The target is TsaE from Bacillota, a protein involved in making the tRNA modification threonylcarbamoyladenosine. The site considered here comprises a β-strand, a neighbouring helical region and adjoining loops, and the binder is a nanobody (VHH).

Target sequence: MKKYISKSMEDTKNLGEKLGKLLKKGDIVLLYGDLGSGKTVFAKGIGKGLGIEGEVTSPTFTLVNEHHGREKFYHFDLYRIDDYAELYEIGYEEYFYNEAVCAVEWPERLGPLIPKERLEVLIEKGEEEDLRIITLNAFGKRYEELLKEMD

Starting nanobody sequence: QVQLQESGGGLVQPGGSLRLSCAASGFTYETVSQSWVRQAPGEGREWVSAIRQKNDATRYADSVKGRFTIARDNVKNTLYLLMDSLKSDDTAVYYCARLVRDKEQRTINYIWGQGTQVTVSS

In silico complex, binder last:
């Protein structure tokens, strides 16, 4: 577990970039936090760290965005998923387990489909408007080693 | 532009049958799956059934399994829901949806129909 203090959207994006530089194909990052906490900003950082040109966005009603950088990068926004059975429709396994980097917003919507090995990023608002507390939790050996390299 | 248009809803007695249709028109993206979702008055949406384009694999909600059949006709570009042994609990607006891949935007999104009312009452 690693905990970080972010004082601005730029700090949040820079942390995402630091992580993105360390991500490898097969890595799955779950982004937790309330609406407006900075999940998309963090995902943009990940994209930058992967060398993605152009904007990593969370467009209205888009379920999956595909990007190409150092690795193939899939950005999921599951906010509008009502039932985890819908994830079988998209063939979520072909994204999670097919040699790409995945970042998933609103991973609560995965329900029982949550991958056993994963990196969890929790973004919480602090007492001040721009303050964020960002907690990284590793599940599995790959992600434990990844966190040691974040310093 | 892709549009989905449901039809076949109506009033039916308990134990009766209906066939819902969902016609797609316009330029189509690559289809990933096609599905039916329903919404009863005062309730949230309930996923009902889906069929995957790649292998025709079907899935059904437990509440409708054995009574409902999803099917597609690629020539007519139409999705069907055959509903048998209808119950009052099946009363809802039924929507079809199509999950599509936009290769130019590199996105996957749902496209929704406008819905058709099914009412099961004596």
């Amino acid at each position: 577990m690693k905990k970080y203090i972010s004082k601005s959207m730029e700090d949040t994006k820079n942390l995402g970039e630091k992580l993105g530089k360390l991500l490898k194909k097969g890595d799955i990052v779950l982004l937790y936090g309330d609406l407006g906490s900075g999940k998309t900003v963090f995902a943009k950082g990940i994209g930058k760290g992967l060398g993605i040109e152009g904007e990593v966005t969370s467009p209205t009603f888009t379920l999956v965005n595909e990007h190409h950088g150092r690795e193939k990068f899939y950005h999921f926004d599951l906010y509008r998923i009502d039932d985890y059975a819908e994830l079988y429709e998209i063939g979520y396994e072909e994204y999670f387990y097919n040699e790409a980097v995945c970042a998933v917003e609103w991973p609560e919507r995965l329900g029982p489909l949550i991958p056993k090995e994963r990196l969890e990023v929790l973004i919480e608002k602090g007492e001040e408007e721009d303050l964020r507390i960002i907690t990284l939790n590793a599940f599995g050996k790959r992600y434990e080693e990844l966190l040691k390299e974040m310093d | 532009q892709v549009q989905l248009q449901e039809s076949g809803g109506g009033l039916v007695q308990p134990g009766g049958s209906l066939r819902l249709s969902c016609a797609a028109s316009g330029f189509t993206y690559e289809t990933v799956s096609q599905s039916w979702v329903r919404q009863a008055p005062g309730e949230g949406r309930e996923w009902v059934s889906a069929i995957r384009q790649k292998n025709d694999a079907t899935r059904y909600a437990d509440s409708v399994k054995g009574r409902f059949t999803i099917a597609r006709d690629n020539v007519k570009n139409t999705l069907y829901l055959l509903m048998d042994s209808l119950k009052s609990d099946d009363t809802a607006v039924y929507y079809c949806a199509r999950l599509v891949r936009d290769k130019e935007q590199r996105t996957i999104n749902y496209i929704w129909g406008q819905g058709t009312q099914v009412t099961v009452s004596s």

Residues are numbered sequentially along each chain, not by an antibody scheme. All structures are computer models, and the effects on binding are predicted from them rather than measured. Each mutant is compared with the parent, meaning the best design up to that point.

## Mutant 1

Tyr110→Arg, in the binder's CDR3, is predicted to improve binding greatly. The starting design cannot be placed reliably on the target, whereas the mutant docks with Arg110 forming salt bridges to target Glu86 and Glu89. A long, positive side chain probably suits these acidic helix residues better than a neutral aromatic ring. This mutant becomes the parent.

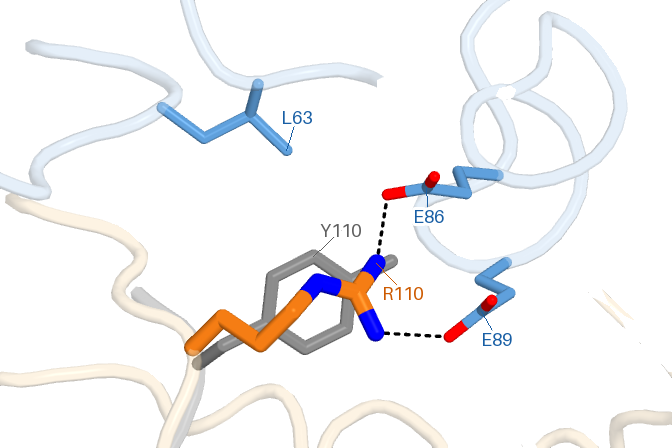
Tyr110→Arg, with the old side chain in gray, the new one in orange and target Leu63, Glu86 and Glu89 in blue. Dashes in these pictures mark polar contacts in a single prediction; the discussion ignores those that don't recur across predictions.

## Mutant 2

With Arg101→Val in CDR3, computed binding goes down sharply. Arg101 only grazes target Tyr95, and valine has no consistent partner. The salt bridge from binder Arg52 to target Glu94 also disappears, suggesting that a short, β-branched residue here disturbs the interface beyond its own contacts. The parent keeps Arg101.

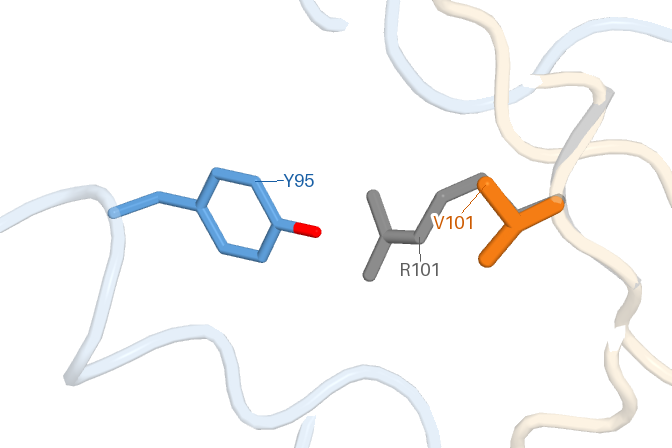
Arg101→Val beside target Tyr95.

## Mutant 3

Lys54→Ile + Arg59→Ala, both in CDR2, is expected to reduce affinity substantially. In the parent, Lys54 forms a salt bridge with target Glu94 and Arg59 rests against target Tyr88; the mutant has no dependable binding orientation. Removing positive charge opposite an acidic surface is a plausible cause, although the effects of the two mutations cannot be separated. Neither is kept.

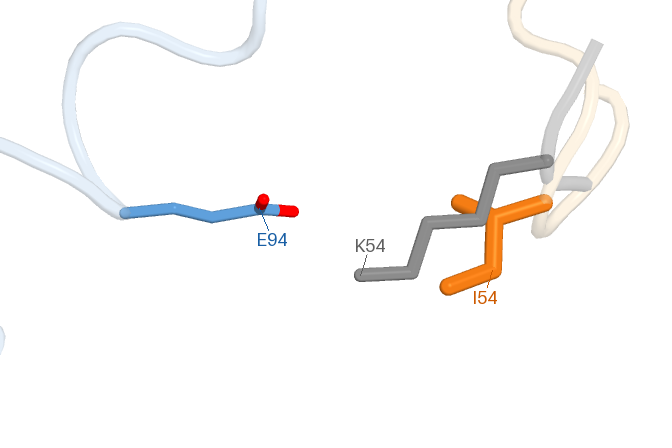
Lys54→Ile beside target Glu94.

## Mutant 4

Arg106→Ser + Arg110→Asn, both in CDR3, is predicted to weaken binding severely. The parent's Arg106 makes a backbone hydrogen bond with target Glu66 and lies against Glu66 and His68, while its Arg110 pairs with target Glu86 and Glu89. No convincing complex emerges for the mutant. Asparagine cannot form salt bridges, which may explain the result, but shortening residue 106 could also contribute. The parent is unchanged.

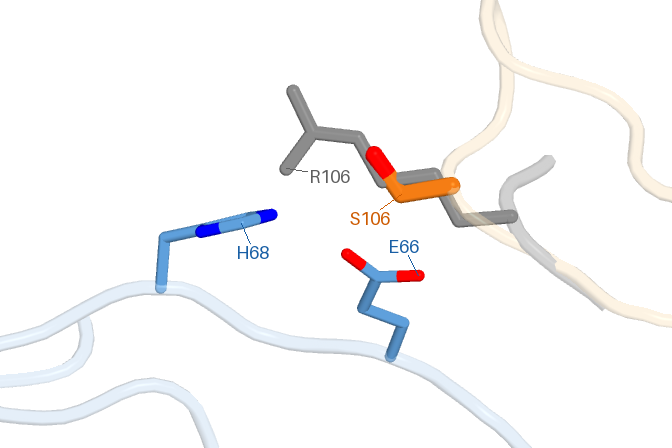
Arg106→Ser with target Glu66 and His68.

## Mutant 5

Val32→Ile + Arg101→Tyr, in CDR1 and CDR3 respectively, is predicted to strengthen binding. Residue 32 makes only marginal contact with target Glu89 and Ile90, before and after. Residue 101 exchanges its glancing contact with target Tyr95 for a hydrogen bond to Glu66, and binder Arg106 gains a hydrogen bond to target His68. These new links to the strand point to the tyrosine, but neither mutation is tested alone. Both are carried forward.

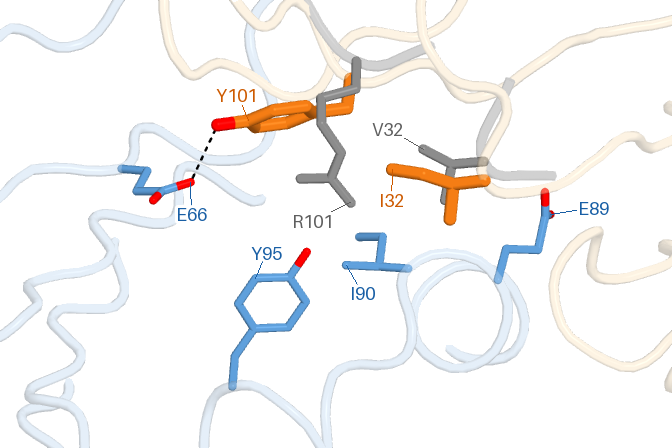
Val32→Ile + Arg101→Tyr with target Glu66, Glu89, Ile90 and Tyr95.

## Mutant 6

Lys54→Ser + Arg110→Phe sends computed binding far down. The mutations remove the charges that pair CDR2 with target Glu94 and CDR3 with target Glu86 and Glu89, and the nanobody's placement becomes uncertain. Phenylalanine resembles the starting tyrosine, so the result fits a need for positive charge at position 110, though the share due to Lys54→Ser is unknown. Both are discarded.

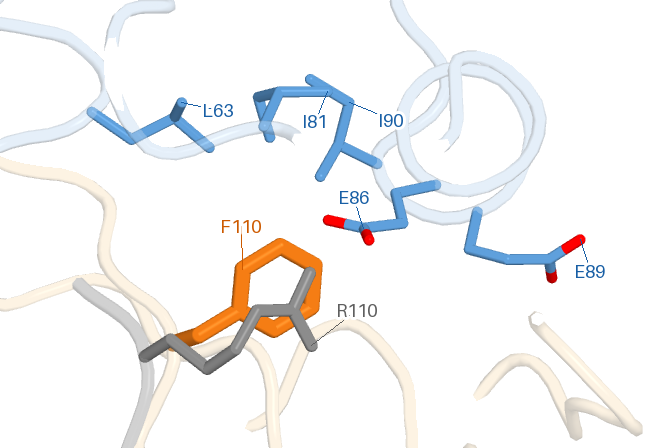
Arg110→Phe among target Leu63, Ile81, Glu86, Glu89 and Ile90.

## Mutant 7

Leu99→Ile + Asn109→Ile, both in CDR3, is expected to enhance affinity. Ile99 retains leucine's packing against target Glu89 and Ile90 and also reaches Leu63. Residue 109 gives up a hydrogen bond to target Thr62 and now merely brushes Phe61, Thr62 and Leu63, while binder Ile108 gains packing against Leu63.

There are losses too: binder Arg106 no longer packs against target Glu66, and Arg110 loses its salt bridge to target Glu89. Better nonpolar coverage of Leu63 may outweigh these, with the credit belonging to the pair. This mutant becomes the parent.

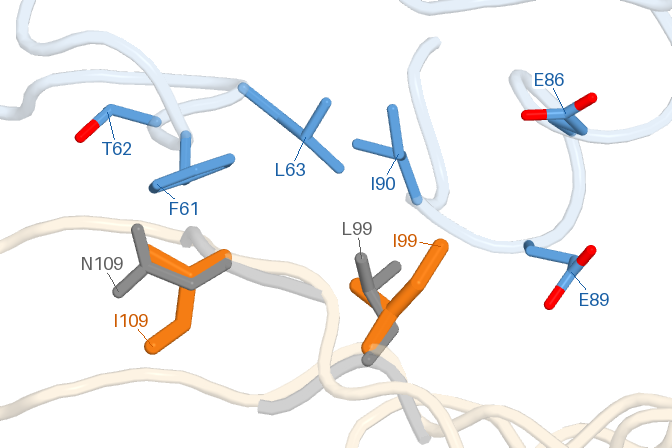
Leu99→Ile + Asn109→Ile with target Phe61, Thr62, Leu63, Glu86, Glu89 and Ile90.

## Mutant 8

Arg59→Val, in CDR2, is predicted to impair binding greatly. Arginine lies against target Tyr88, whereas valine makes no lasting contact with the target. It is probably too short to reach the ring, and it also lacks arginine's charge. Arg59 is retained.

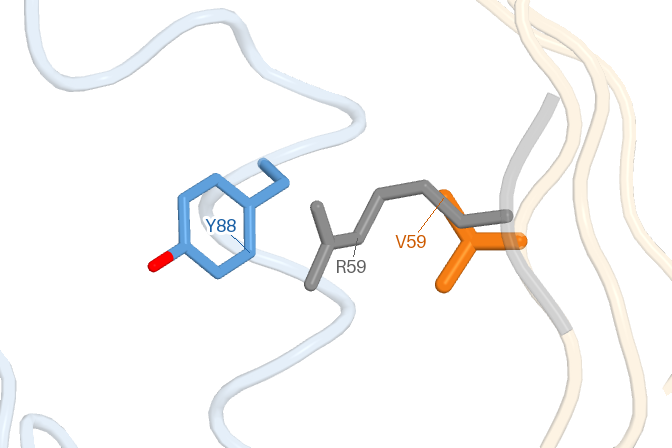
Arg59→Val beside target Tyr88.

## Mutant 9

With Arg59→Tyr, computed binding goes down steeply. Tyrosine still packs against target Tyr88, but binder Ser35 loses its hydrogen bond to target Glu89, and framework Trp47 loses contact with target Asp83. Touching Tyr88 thus appears insufficient; arginine's charge or flexibility may help this face of the nanobody sit closely. The parent stands.

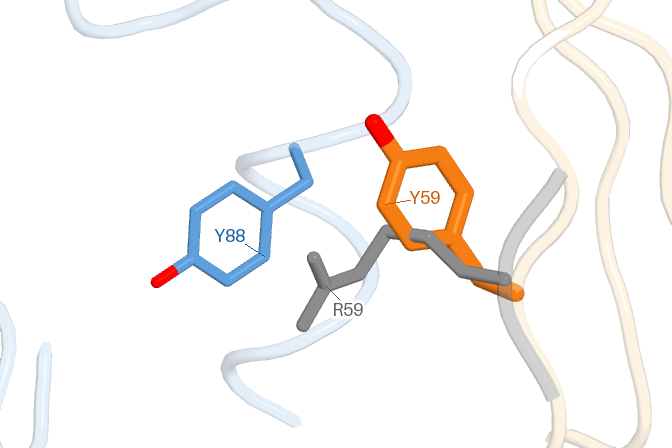
Arg59→Tyr beside target Tyr88.

## Mutant 10

Ile99→His + Ile108→Phe, both in CDR3, is expected to reduce affinity severely. In the parent, Ile99 contacts target Leu63, Glu89 and Ile90, while Ile108 pairs its backbone with target Leu63 and Val64 and packs against them and Tyr95. The mutant cannot be docked with confidence. A polar ring at 99, a bulkier one at 108, or both may fit this largely nonpolar patch poorly. Both isoleucines stay.

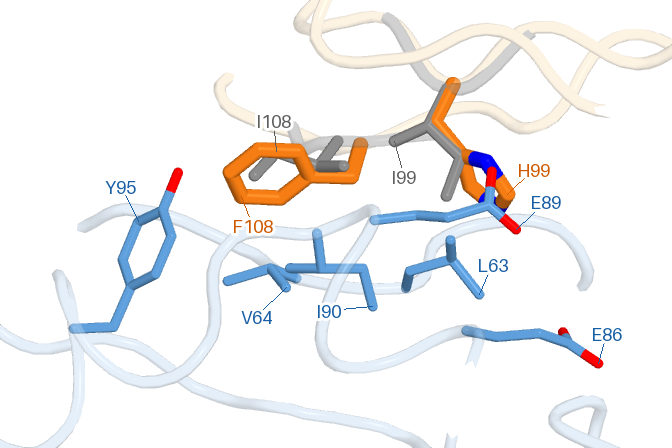
Ile99→His + Ile108→Phe superimposed on the parent's pose, with target Leu63, Val64, Glu86, Glu89, Ile90 and Tyr95.

## Mutant 11

Ile99→His + Arg110→Ala is predicted to weaken binding markedly. His99 hydrogen-bonds to target Glu86 and Glu89 and packs against Glu86 and Ile90, but lacks isoleucine's contact with Leu63. Ala110 has nothing to replace the salt bridge to Glu86, and binder Arg106 loses its hydrogen bond to target His68. The new polar contacts apparently cannot offset the lost charge pairing and packing. Neither mutation is adopted.

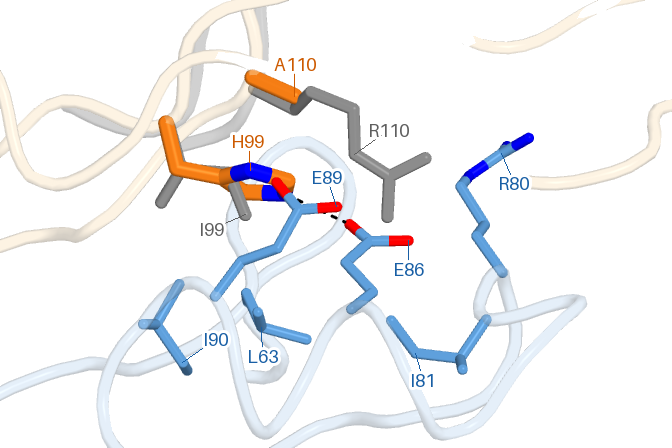
Ile99→His + Arg110→Ala with target Leu63, Arg80, Ile81, Glu86, Glu89 and Ile90.

## Mutant 12

Arg59→Ser + Thr107→Val, in CDR2 and CDR3, is predicted to impair binding. Serine loses the contact with target Tyr88, whereas valine, similar in shape to threonine, preserves the packing against target Thr62 and Asn65. Position 59 is the likelier cause. The drop is smaller than for the other Arg59 mutants, for reasons the contacts do not reveal. The parent is kept.

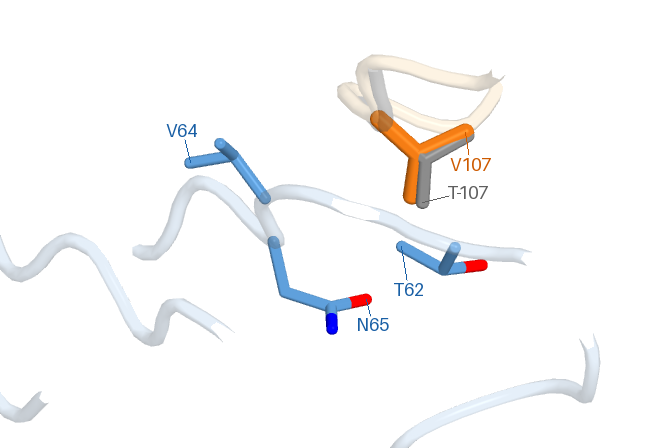
Thr107→Val with target Thr62, Val64 and Asn65.

## Mutant 13

For Ser35→Met + Tyr101→Ile, in CDR1 and CDR3, computed binding goes down by a wide margin. Met35 leans on target Glu86 in place of serine's hydrogen bond to Glu89, and Ile101 cannot maintain tyrosine's bond to target Glu66. Binder Arg59 gains a salt bridge to Glu89, but binder Trp47, Arg52 and Ile99 lose their respective links to target Glu89, Glu94 and Leu63. Crowding at 35 and, as in mutant 2, β-branching at 101 may both contribute. The pair is dropped.

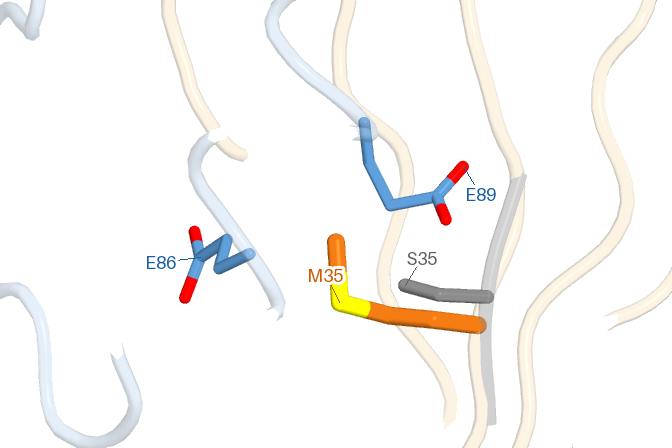
Ser35→Met with target Glu86 and Glu89.

## Mutant 14

Ser33→Arg, in CDR1, is expected to reduce affinity greatly. Arginine still touches target Glu89 and adds a salt bridge to Glu94, but forfeits serine's hydrogen bond to Glu89. Binder Arg110 regains its bridge to Glu89, and Tyr101 gains packing against target Glu66. However, binder Trp47 loses its contacts with target Asp83 and Glu89, and binder Ala50 parts from Glu89. The large side chain probably disrupts a close fit around Glu89 that matters more than extra charge pairs. Ser33 stays.

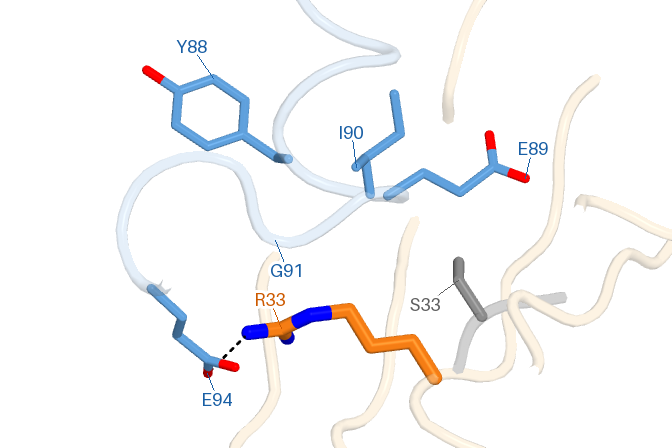
Ser33→Arg with target Tyr88, Glu89, Ile90, Gly91 and Glu94.

## Mutant 15

Ile108→Ala, in CDR3, is predicted to weaken binding substantially. The backbone hydrogen bonds with target Leu63 and Val64 survive, but the packing against these residues and Tyr95 is gone. Renewed contact between binder Arg106 and target Glu66 does not compensate. This suggests that strand pairing here needs a hydrophobic side chain to support it. Ile108 is retained.

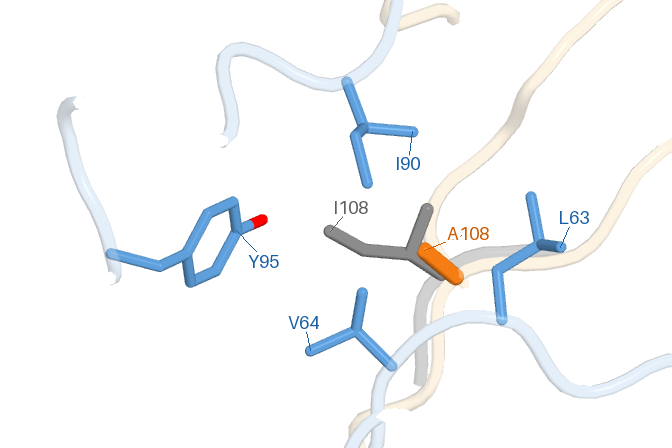
Ile108→Ala with target Leu63, Val64, Ile90 and Tyr95.

## Mutant 16

Arg110→Lys leaves computed binding essentially unchanged. Lysine preserves the salt bridge to target Glu86, and framework Arg45 gains a contact with target Asp82. The requirement at position 110 therefore seems to be a long, positive side chain rather than arginine specifically. With no clear gain, the parent keeps Arg110.

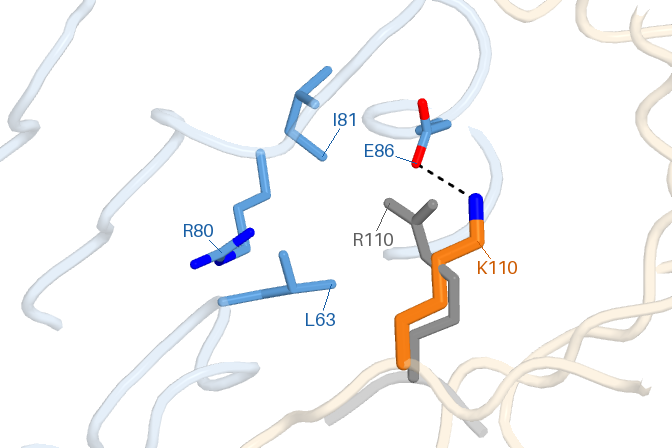
Arg110→Lys with target Leu63, Arg80, Ile81 and Glu86.

## Final design and interface preferences

The best design overall is mutant 7, which carries Val32→Ile + Leu99→Ile + Arg101→Tyr + Asn109→Ile + Tyr110→Arg. It is predicted to bind far better than the starting nanobody, and its interface is modelled with confidence.

Final nanobody sequence: QVQLQESGGGLVQPGGSLRLSCAASGFTYETISQSWVRQAPGEGREWVSAIRQKNDATRYADSVKGRFTIARDNVKNTLYLLMDSLKSDDTAVYYCARIVYDKEQRTIIRIWGQGTQVTVSS

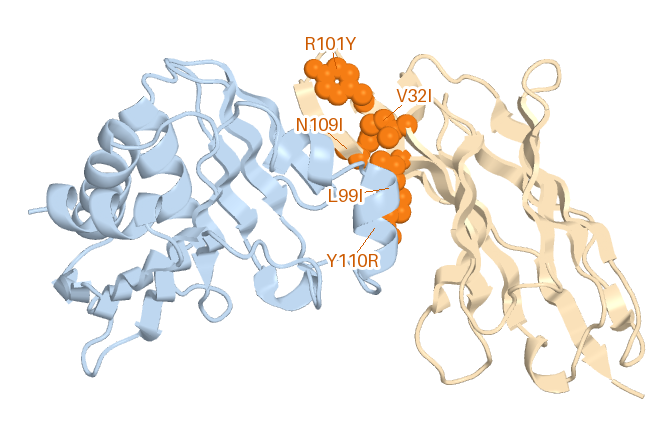
The final complex, with the target in pale blue, the binder in pale orange and side chains that differ from the start as orange spheres.

Against the target's helical region, the predictions favor well-placed positive side chains: arginine or lysine at binder position 110 for Glu86, and arginine at 59 for Tyr88. Binder Arg52 pairs with target Glu94, although it is never varied. Around target Glu89, they favor small polar residues, with binder Ser33 and Ser35 supplying hydrogen bonds alongside Trp47.

Along the target's strand, the favored CDR3 pairs its backbone through residues 106 and 108 and places isoleucine at 108 against target Leu63, Val64 and Tyr95. Binder Ile99, covering target Leu63 and Ile90, and Tyr101, hydrogen-bonded to target Glu66, also appear suitable, though each arrives with a second mutation.

The predictions disfavor neutral residues at 59 or 110, alanine at 108, valine at 101 and arginine at 33. Paired mutations also cast doubt on methionine at 35, histidine at 99 and phenylalanine at 108. An added salt bridge or hydrogen bond is not expected to help when it costs the close fit around target Glu89 or the hydrophobic packing on target Leu63.